# Antibody Fv designs against a Rotaria kinesin light chain

The target is kinesin light chain from Rotaria: MGEYSKALEYYEKDLDIMKKALPSTHPHLAMSYNNIGAVYNDMGEYSKALEYYEKDLDIMKEALPPAHPDLASSYSCIGKVHKNMGEYSKALPLLEKALSIRLKSLPSTHPHIKSVLNAIARVKEKF

The starting Fv, with heavy (H:) and light (L:) chains each numbered sequentially: VH: QVQLQESGAELVRPGASVKLSCKASGYNFTSKYMNWVKQRPGQGLEWIGNIYPGNGNTNYNQKFKDKATLTVDKSSNTAYIQLSSPTSEDSAVYYCTREDGPNSYWGQGTTLTVSA VL: DIQLTQSPALMSASPGEKVTMTCSASSSITLDYWYQQKPRSSPKPWIYLVIQLLSGVPARFSGSGSGTSYSLTISSMEAEDAATYYCQQRREPFITFGGGTKLELK

Here is the predicted structure of the unmutated complex.
């Protein structure tokens, strides 16, 4: 219960410091946004999770090539939030994009491929 | 173990309505969609539609919307496909099939022959 | 509606040859299954979600692809691999099958 509030306090303090020290498009800000998004997702605060994950994605799209593994992680995180919201038609394209990127760079036994395949399977079961 | 047992082969005259069955066992019948698939001799697989036994909801391939009617009997764990006004184009093997993640279970198929 | 186009419709291979067949989708999907079907038998699920070989499927089989282009590969043809292979996808409640690739032993 209180562990989520303390984690957010820590991450938001860290973010505030980084915002003062770094340009608004810096990749370390994307990491902070991702961490905060993950906490909100675990809390069930999905609208806030999406807000932070979209900020993560915006920076990553500008900073990374389209097939970069970190970009796949951003798509996977957003897709999983939509899955948790029951928004399966929004979730599926994002998860499929993450899978497409990961299959180009990772072996089929890699945990990240298994994770996104499991998420896709759960979304498809709901259709 | 999951089993899908289909009814036996049928020979019918054109226009005589026919109803094929698929008895399911080894899983919770009401919790998974049951699909029906058509395969004409020497040809590929065509999805006809599916039914959710828990609430009776159906989805049809548009090609089969006016041909096939899918129903279930929850008390006997049996799914049915009824074909209206059969023609020679309806002569095929009909499969019931159920997906559950990596699992895809198929009945043995029912051969329907529509005579001239 | 999503259409799946398999290519070639018919092919043959000698024992030991590498076999590759394709499944093209009309729009971006994740391919759900490859099926193997032998004469007078029900289709058997063979590969799940693009890459996952199902129980009892020989290691010489593999699946690959993403978006609109998918492949099934046999690294070294065996006589028992002669069959018809179908790809399948599911989007929402609808299922689409490819037209099949018939693989014959040369």
């Amino acid at each position: 219960m209180g562990e989520y509030s303390k984690a957010l306090e820590y991450y938001e303090k860290d973010l505030d410091i980084m915002k003062k020290a770094l340009p608004s498009t810096h990749p370390h800000l994307a990491m902070s946004y991702n961490n905060i998004g993950a906490v909100y997702n675990d809390m069930g605060e999905y609208s806030k999770a999406l807000e932070y994950y979209e900020k993560d994605l915006d920076i990553m799209k500008e900073a990374l090539p389209p097939a970069h593994p970190d970009l796949a992680s951003s798509y996977s995180c957003i897709g999983k939030v939509h899955k948790n919201m029951g928004e399966y038609s929004k979730a599926l394209p994002l998860l499929e994009k993450a899978l497409s990127i990961r299959l180009k760079s990772l072996p089929s036994t890699h945990p990240h491929i298994k994770s996104v395949l499991n998420a896709i399977a759960r979304v498809k079961e709901k259709f | 173990q999951v089993q899908l047992q289909e009814s036996g082969a049928e020979l019918v005259r054109p226009g005589a309505s026919v109803k094929l069955s698929c008895k399911a066992s080894g899983y919770n019948f009401t919790s998974k969609y049951m699909n029906w698939v058509k395969q004409r001799p020497g040809q590929g697989l065509e999805w006809i539609g599916n039914i959710y036994p828990g609430n009776g909801n159906t989805n049809y391939n548009q090609k089969f919307k006016d041909k096939a009617t899918l129903t279930v009997d929850k008390s006997s764990n049996t799914a049915y496909i009824q074909l209206s006004s059969p023609t020679s184009e309806d002569s095929a093997v009909y499969y019931c099939t159920r997906e559950d993640g990596p699992n895809s279970y198929w009945g043995q198929g029912t051969t329907l022959t529509v005579s001239a | 509606d999503i259409q799946l186009t398999q290519s070639p419709a018919l092919m043959s291979a000698s024992p030991g040859e590498k076999v590759t067949m394709t499944c093209s989708a009309s729009s971006s999907i994740t391919l759900d299954y490859w099926y193997q079907q032998k004469p007078r038998s029900s289709p058997k699920p063979w590969i799940y979600l693009v890459i996952q070989l199902l129980s009892g499927v020989p290691a010489r089989f593999s699946g690959s692809g993403s978006g609109t282009s998918y492949s099934l590969t046999i690294s070294s043809m065996e006589a028992e691999d002669a069959a018809t292979y179908y790809c399948q996808q599911r989007r929402e409640p609808f299922i689409t099958f490819g037209g099949g690739t018939k693989l014959e032993l040369k």

Every structure and binding outcome below comes from prediction, and none from measurement.

## The Phe127 edge and CDR-L1

The first design combines H:Tyr33Asp and L:Ser28Leu. In the starting Fv, H:Tyr33 of CDR-H1 only grazes target Phe127 (target residues carry no prefix), and L:Ser28 of CDR-L1 has no stable contact. The design underperforms in silico, so the starting Fv remains the parent, the best design so far. No reliable bound structure emerges, and the loss cannot be assigned to either replacement.

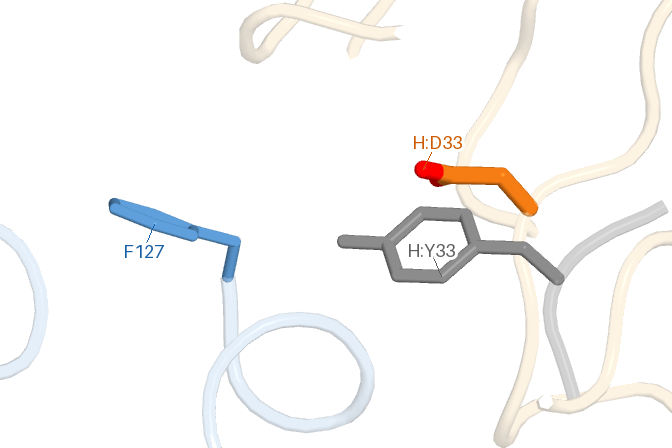
H:Tyr33Asp is shown beside target Phe127, with the old side chain in gray, the new one in orange and the target in blue. Each close-up shows one of several predicted models, with close polar atoms joined by dashes; the discussion ignores those that don't recur across predictions.

The next design pairs L:Tyr48Glu with L:Glu92Ser. Framework residue L:Tyr48 brushes Ala121, while L:Glu92 of CDR-L3 rests against Phe127. The pair is expected to hurt binding and is dropped. The complex is too uncertain to read, although a short serine would plausibly cover less of the aromatic ring.

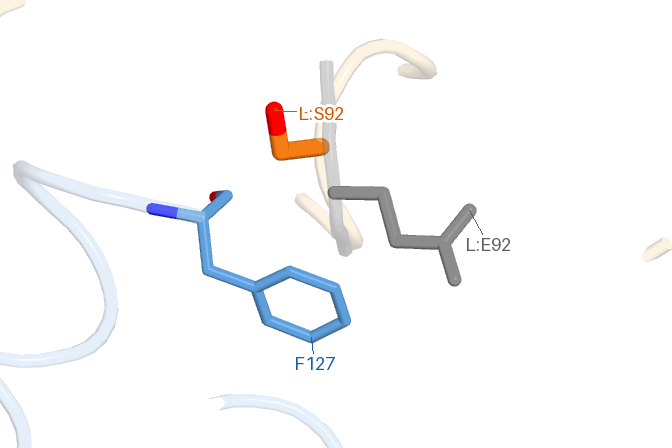
L:Glu92Ser is shown with target Phe127.

L:Ser28Arg and L:Thr30Ile both alter CDR-L1. L:Ser28 has no steady partner, but L:Thr30 packs against Glu96, hydrogen-bonds to it through its side chain, and bonds to both Glu96 and Lys124 through its backbone. This design is predicted to bind more weakly than the parent. It has no dependable placement on the target. Isoleucine lacks the hydroxyl that serves Glu96, a likely cost, though the arginine may also contribute.

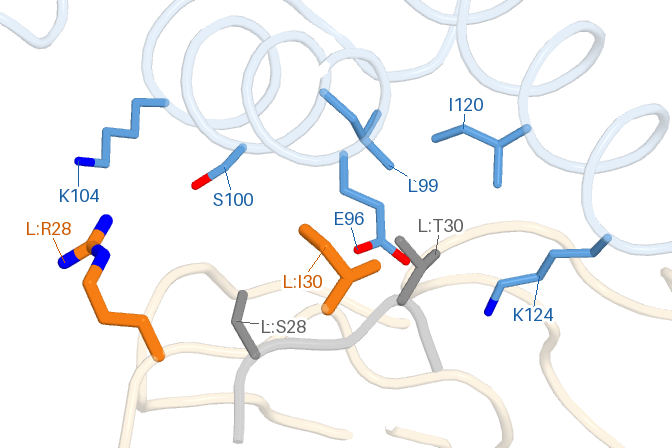
L:Thr30Ile and L:Ser28Arg appear among target Glu96, Leu99, Ser100, Lys104, Ile120 and Lys124.

## CDR-L2 and the surrounding contacts

H:Tyr33Arg is combined with L:Ile51Phe. The tyrosine makes only glancing contact with Phe127, and L:Ile51 of CDR-L2 lies against Leu103, Ser108 and Leu117. The design outperforms the parent in silico, and both replacements are carried forward. H:Arg33 hydrogen-bonds to the backbone of Phe127, while L:Phe51 keeps the partners of the isoleucine. Nearby, L:Thr30 gains packing against Ile120, but L:Gln52 no longer packs against Leu117, nor L:Ser66 against Ser100. The larger ring may cover the two target leucines more fully, although this design alone cannot separate the replacements.

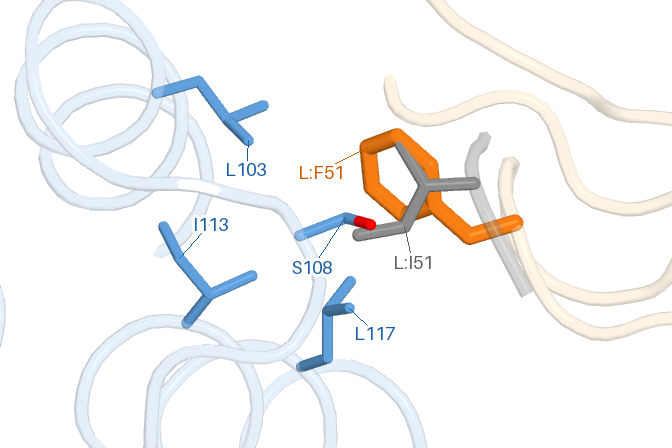
L:Ile51Phe is drawn with target Leu103, Ser108, Ile113 and Leu117.

The following design carries L:Thr30Leu and L:Arg90Gln. L:Thr30 bonds to Glu96 and Lys124 and touches Ile120. L:Arg90 of CDR-L3 packs against Lys124 and hydrogen-bonds with it through both backbone and side chain. Predicted binding is weaker, and the parent stands. L:Leu30 touches Glu96, Leu99 and Ile120 but makes no hydrogen bonds, L:Gln90 keeps only its backbone bond, and L:Arg91 loses its salt bridge to Glu96 and its contact with Leu92. Added nonpolar contact appears to be a poor trade for this polar network.

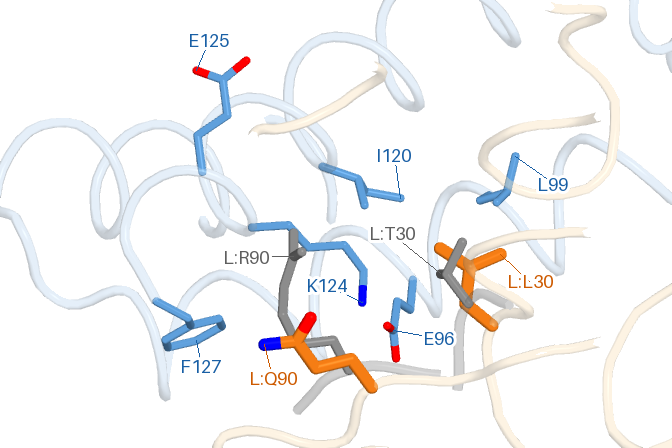
L:Thr30Leu and L:Arg90Gln are shown with target Glu96, Leu99, Ile120, Lys124, Glu125 and Phe127.

L:Leu49His changes a single CDR-L2 residue that sits against Leu117. It underperforms in silico by a wide margin and is discarded. The Fv no longer adopts a credible bound position, which suggests that a polar imidazole is a poor substitute for leucine on this nonpolar helix surface.

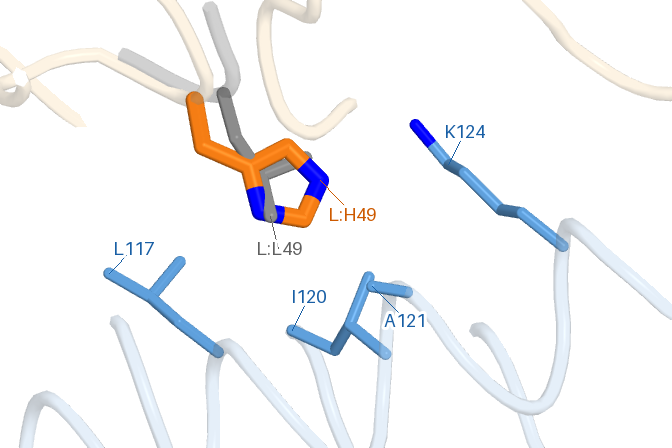
L:Leu49His appears beside target Leu117, Ile120, Ala121 and Lys124.

H:Arg33Tyr restores the starting residue where arginine bonds to the Phe127 backbone. Predicted binding is essentially unchanged, and the parent keeps its arginine. The tyrosine packs against Phe127, apparently exchanging one modest contact for another. Because this design differs from the starting Fv only by L:Ile51Phe, it points to the phenylalanine as the main source of the earlier gain.

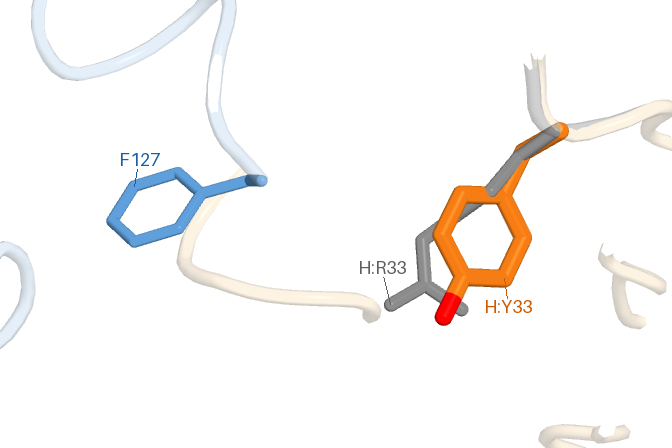
H:Arg33Tyr is drawn next to target Phe127.

L:Ser28Phe and L:Leu49Glu replace a serine that now skims Glu96 and the leucine that contacts Leu117. Together they are expected to hurt, and neither is kept. L:Phe28 lies across Glu96, Lys97 and Ser100, while L:Glu49 still touches Leu117 and adds a hydrogen bond to the Ala121 backbone. These added contacts do not explain the decline. One possibility is the cost of stripping water from a carboxylate beside nonpolar residues.

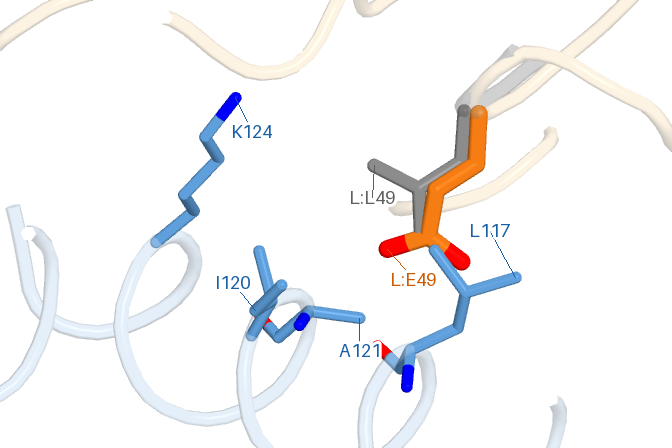
L:Leu49Glu is shown with target Leu117, Ile120, Ala121 and Lys124.

Another design joins L:Ile29Val to the reversion L:Phe51Ile. L:Ile29 of CDR-L1 has marginal contact with Glu96, and L:Phe51 covers Leu103, Ser108 and Leu117. It underperforms the parent in silico and is set aside. L:Ile51 reaches the same residues and its neighbours gain some packing, but L:Val29 has no stable contact, and L:Thr30 loses its hydrogen bonds to Glu96 and its contact with Ile120. The result fits a preference for phenylalanine at L:51, though the valine may also unsettle CDR-L1.

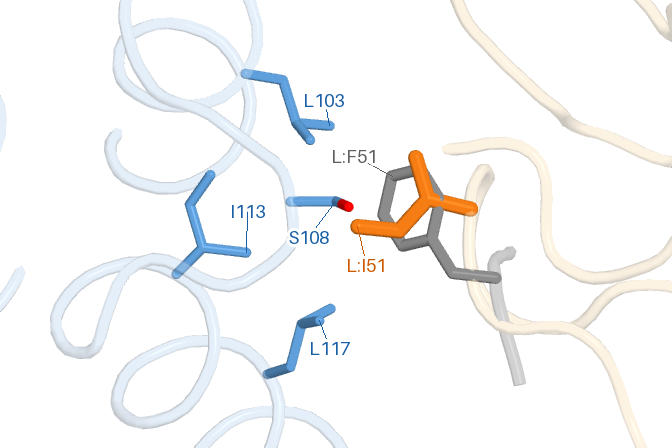
L:Phe51Ile appears with target Leu103, Ser108, Ile113 and Leu117.

## Around Lys124 and the target's C-terminal end

L:Arg90Asn shortens a residue that packs against Lys124 and bonds with it through backbone and side chain. The design is on a par with the parent in silico, and the arginine stays. L:Asn90 retains only the backbone hydrogen bond, and L:Thr30 loses its packing against Glu96. The side-chain contacts of L:Arg90 therefore seem dispensable, which makes L:Thr30Leu the likelier liability in its earlier pairing with L:Arg90Gln.

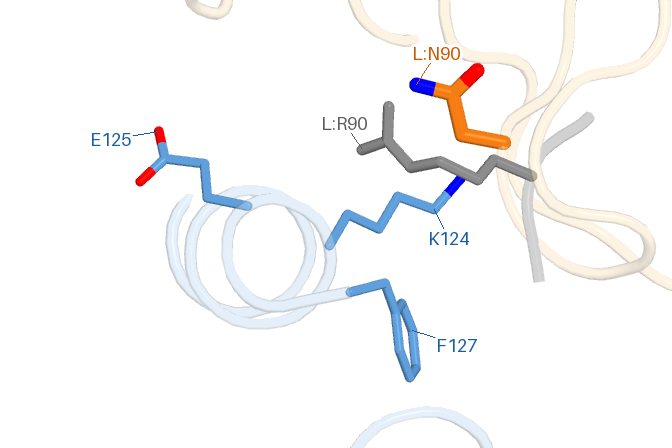
L:Arg90Asn is drawn with target Lys124, Glu125 and Phe127.

H:Gly101Asn is tested with L:Thr30Ser. The CDR-H3 glycine has no steady contact, whereas the threonine engages Glu96, Ile120 and Lys124. This design is predicted to bind more tightly and becomes the parent. H:Asn101 reaches Glu125. L:Ser30 gives up Ile120 but keeps the existing hydrogen bonds and adds one from its side chain to Lys124. In addition, L:Ser66 regains its packing against Ser100, and L:Glu92 bonds to Ser89. A smaller hydroxyl-bearing residue may fit better between the target's two opposite charges, but either replacement could account for the gain.

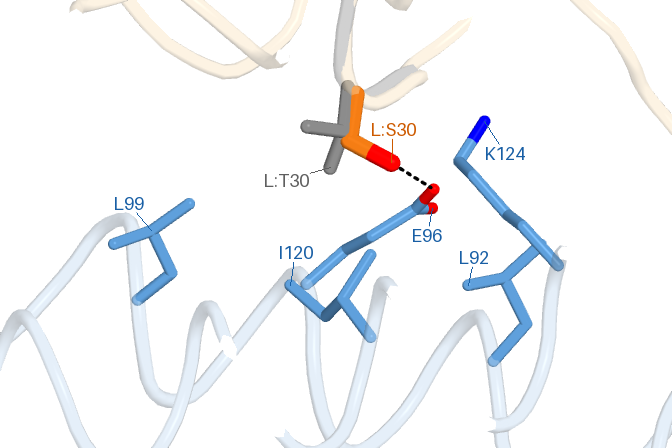
L:Thr30Ser is shown among target Leu92, Glu96, Leu99, Ile120 and Lys124.

L:Pro93Ile replaces a CDR-L3 proline that has no lasting contact with the target. The change is expected to help and is carried forward. L:Ile93 only brushes Phe127, while L:Leu49 loses contact with Lys124 and L:Arg91 with Leu92. The contacts offer no clear explanation, though removing the proline may let the loop settle more favorably.

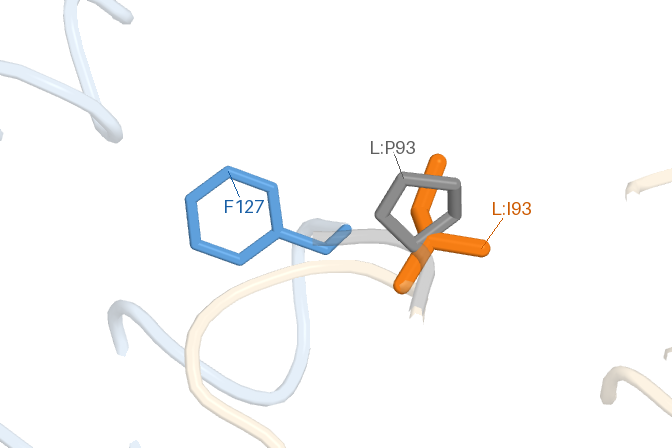
L:Pro93Ile appears next to target Phe127.

## The helix faces at Leu117 and Glu96

L:Leu49Arg alters a leucine that, in the current parent, lies against Leu117, Ile120 and Ala121. The design is predicted to bind far more weakly and is rejected. No trustworthy complex is obtained. As with histidine and glutamate here, the likely problem is a polar or charged group facing a hydrophobic patch.

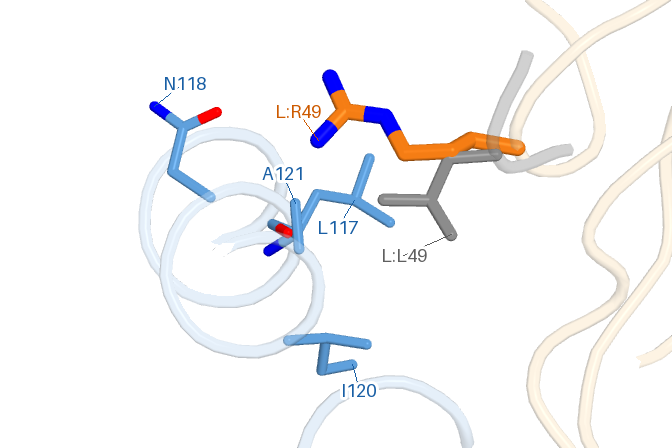
L:Leu49Arg is drawn with target Leu117, Asn118, Ile120 and Ala121.

L:Tyr48His accompanies L:Arg91Tyr. The framework tyrosine lightly touches Ala121, and the CDR-L3 arginine forms a salt bridge with Glu96. In silico the pair underperforms severely, leaving the parent in place. Neither new residue holds a steady contact. L:Ile93 settles against Phe127, but L:Leu49 loses Ile120 and L:Arg90 loses its backbone bond to Lys124. Removal of the charge pair is a plausible cause, although L:Tyr48 is never replaced alone and may matter too.

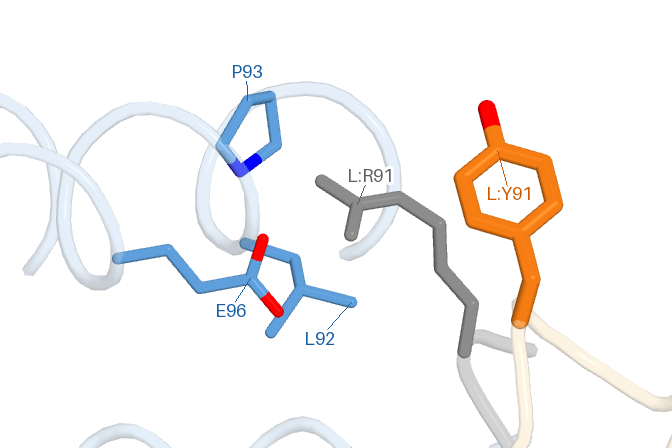
L:Arg91Tyr is shown beside target Leu92, Pro93 and Glu96.

L:Leu49Ile substitutes an isomer for the leucine spanning Leu117, Ile120 and Ala121. The replacement is expected to hurt and is not adopted. L:Ile49 contacts only Ala121. Hydrophobicity alone thus seems insufficient, probably because branching close to the backbone keeps the side chain from reaching across the patch.

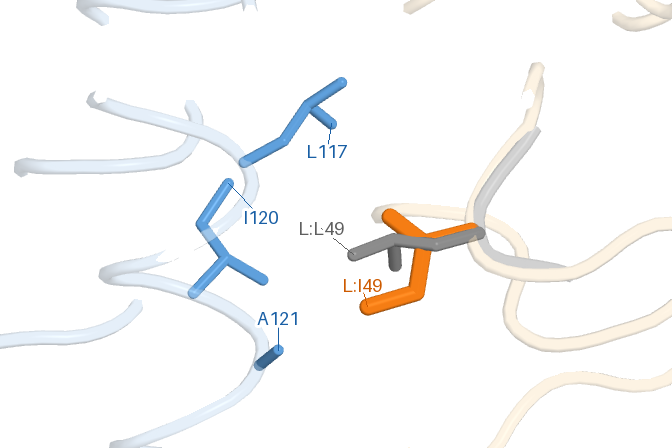
L:Leu49Ile appears with target Leu117, Ile120 and Ala121.

H:Arg33Tyr is next paired with L:Ser30Ile. The arginine bonds to the Phe127 backbone, and the serine to Glu96 and Lys124. The design is predicted to bind more weakly than the parent, which is retained. H:Tyr33 rests on Phe127, L:Ile30 touches Glu96 and Leu99 without hydrogen bonds, and L:Ser66 loses its packing against Ser100. Since H:Arg33Tyr alone is neutral in an earlier parent, the lost polar contacts at L:30 are the probable cause.

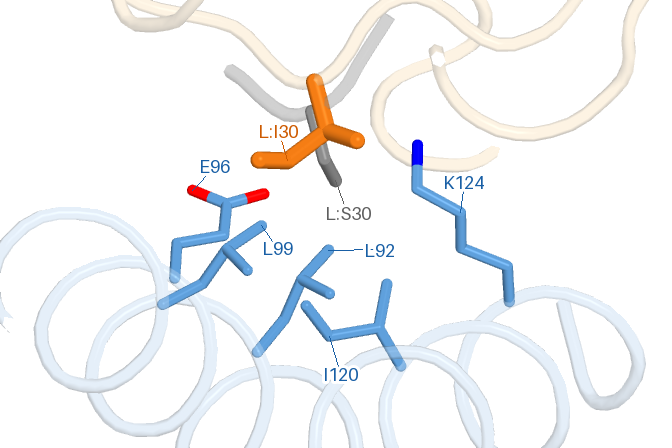
L:Ser30Ile is drawn among target Leu92, Glu96, Leu99, Ile120 and Lys124.

## The interface as a whole

The best design carries H:Tyr33Arg, H:Gly101Asn, L:Thr30Ser, L:Ile51Phe and L:Pro93Ile. It far outperforms the starting Fv in silico, and its interface is modelled with confidence.

Its sequence is: VH: QVQLQESGAELVRPGASVKLSCKASGYNFTSKRMNWVKQRPGQGLEWIGNIYPGNGNTNYNQKFKDKATLTVDKSSNTAYIQLSSPTSEDSAVYYCTREDNPNSYWGQGTTLTVSA VL: DIQLTQSPALMSASPGEKVTMTCSASSSISLDYWYQQKPRSSPKPWIYLVFQLLSGVPARFSGSGSGTSYSLTISSMEAEDAATYYCQQRREIFITFGGGTKLELK

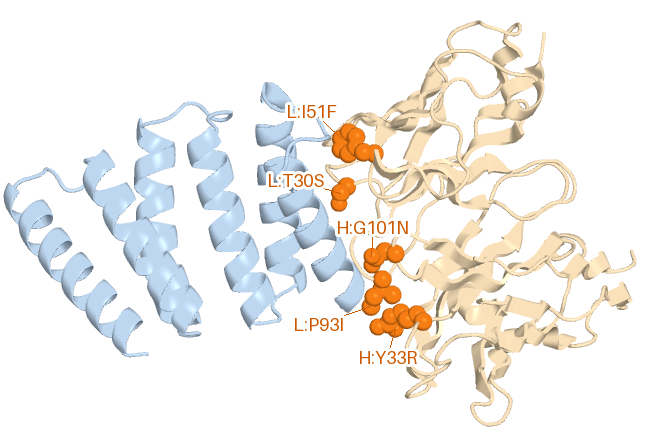
The whole complex shows the target in pale blue and the Fv in pale orange, with side chains that differ from the start as orange spheres.

The predictions favor an interface carried mainly by the antibody light chain, with one hydrophobic region and one polar region. The first takes leucine at L:49, against Leu117, Ile120 and Ala121, and phenylalanine at L:51, against Leu103, Ser108 and Leu117. The second takes a small hydroxyl-bearing residue at L:30 to bridge Glu96 and Lys124. It is flanked by salt bridges from L:Arg91 to Glu96 and from L:Asp32, which is never varied, to Lys124.

At the edge, isoleucine is preferred to proline at L:93. The best design also has H:Asn101 hydrogen-bonding to Glu125 and L:Glu92 contacting Ser89 and Phe127, though neither is tested alone. H:33 accepts arginine or tyrosine, and L:90 arginine or asparagine.

The predictions disfavor polar, charged or beta-branched residues at L:49. On the evidence of paired replacements, they also disfavor leucine or isoleucine at L:30, larger residues at L:28, and removal of L:Tyr48 or L:Arg91.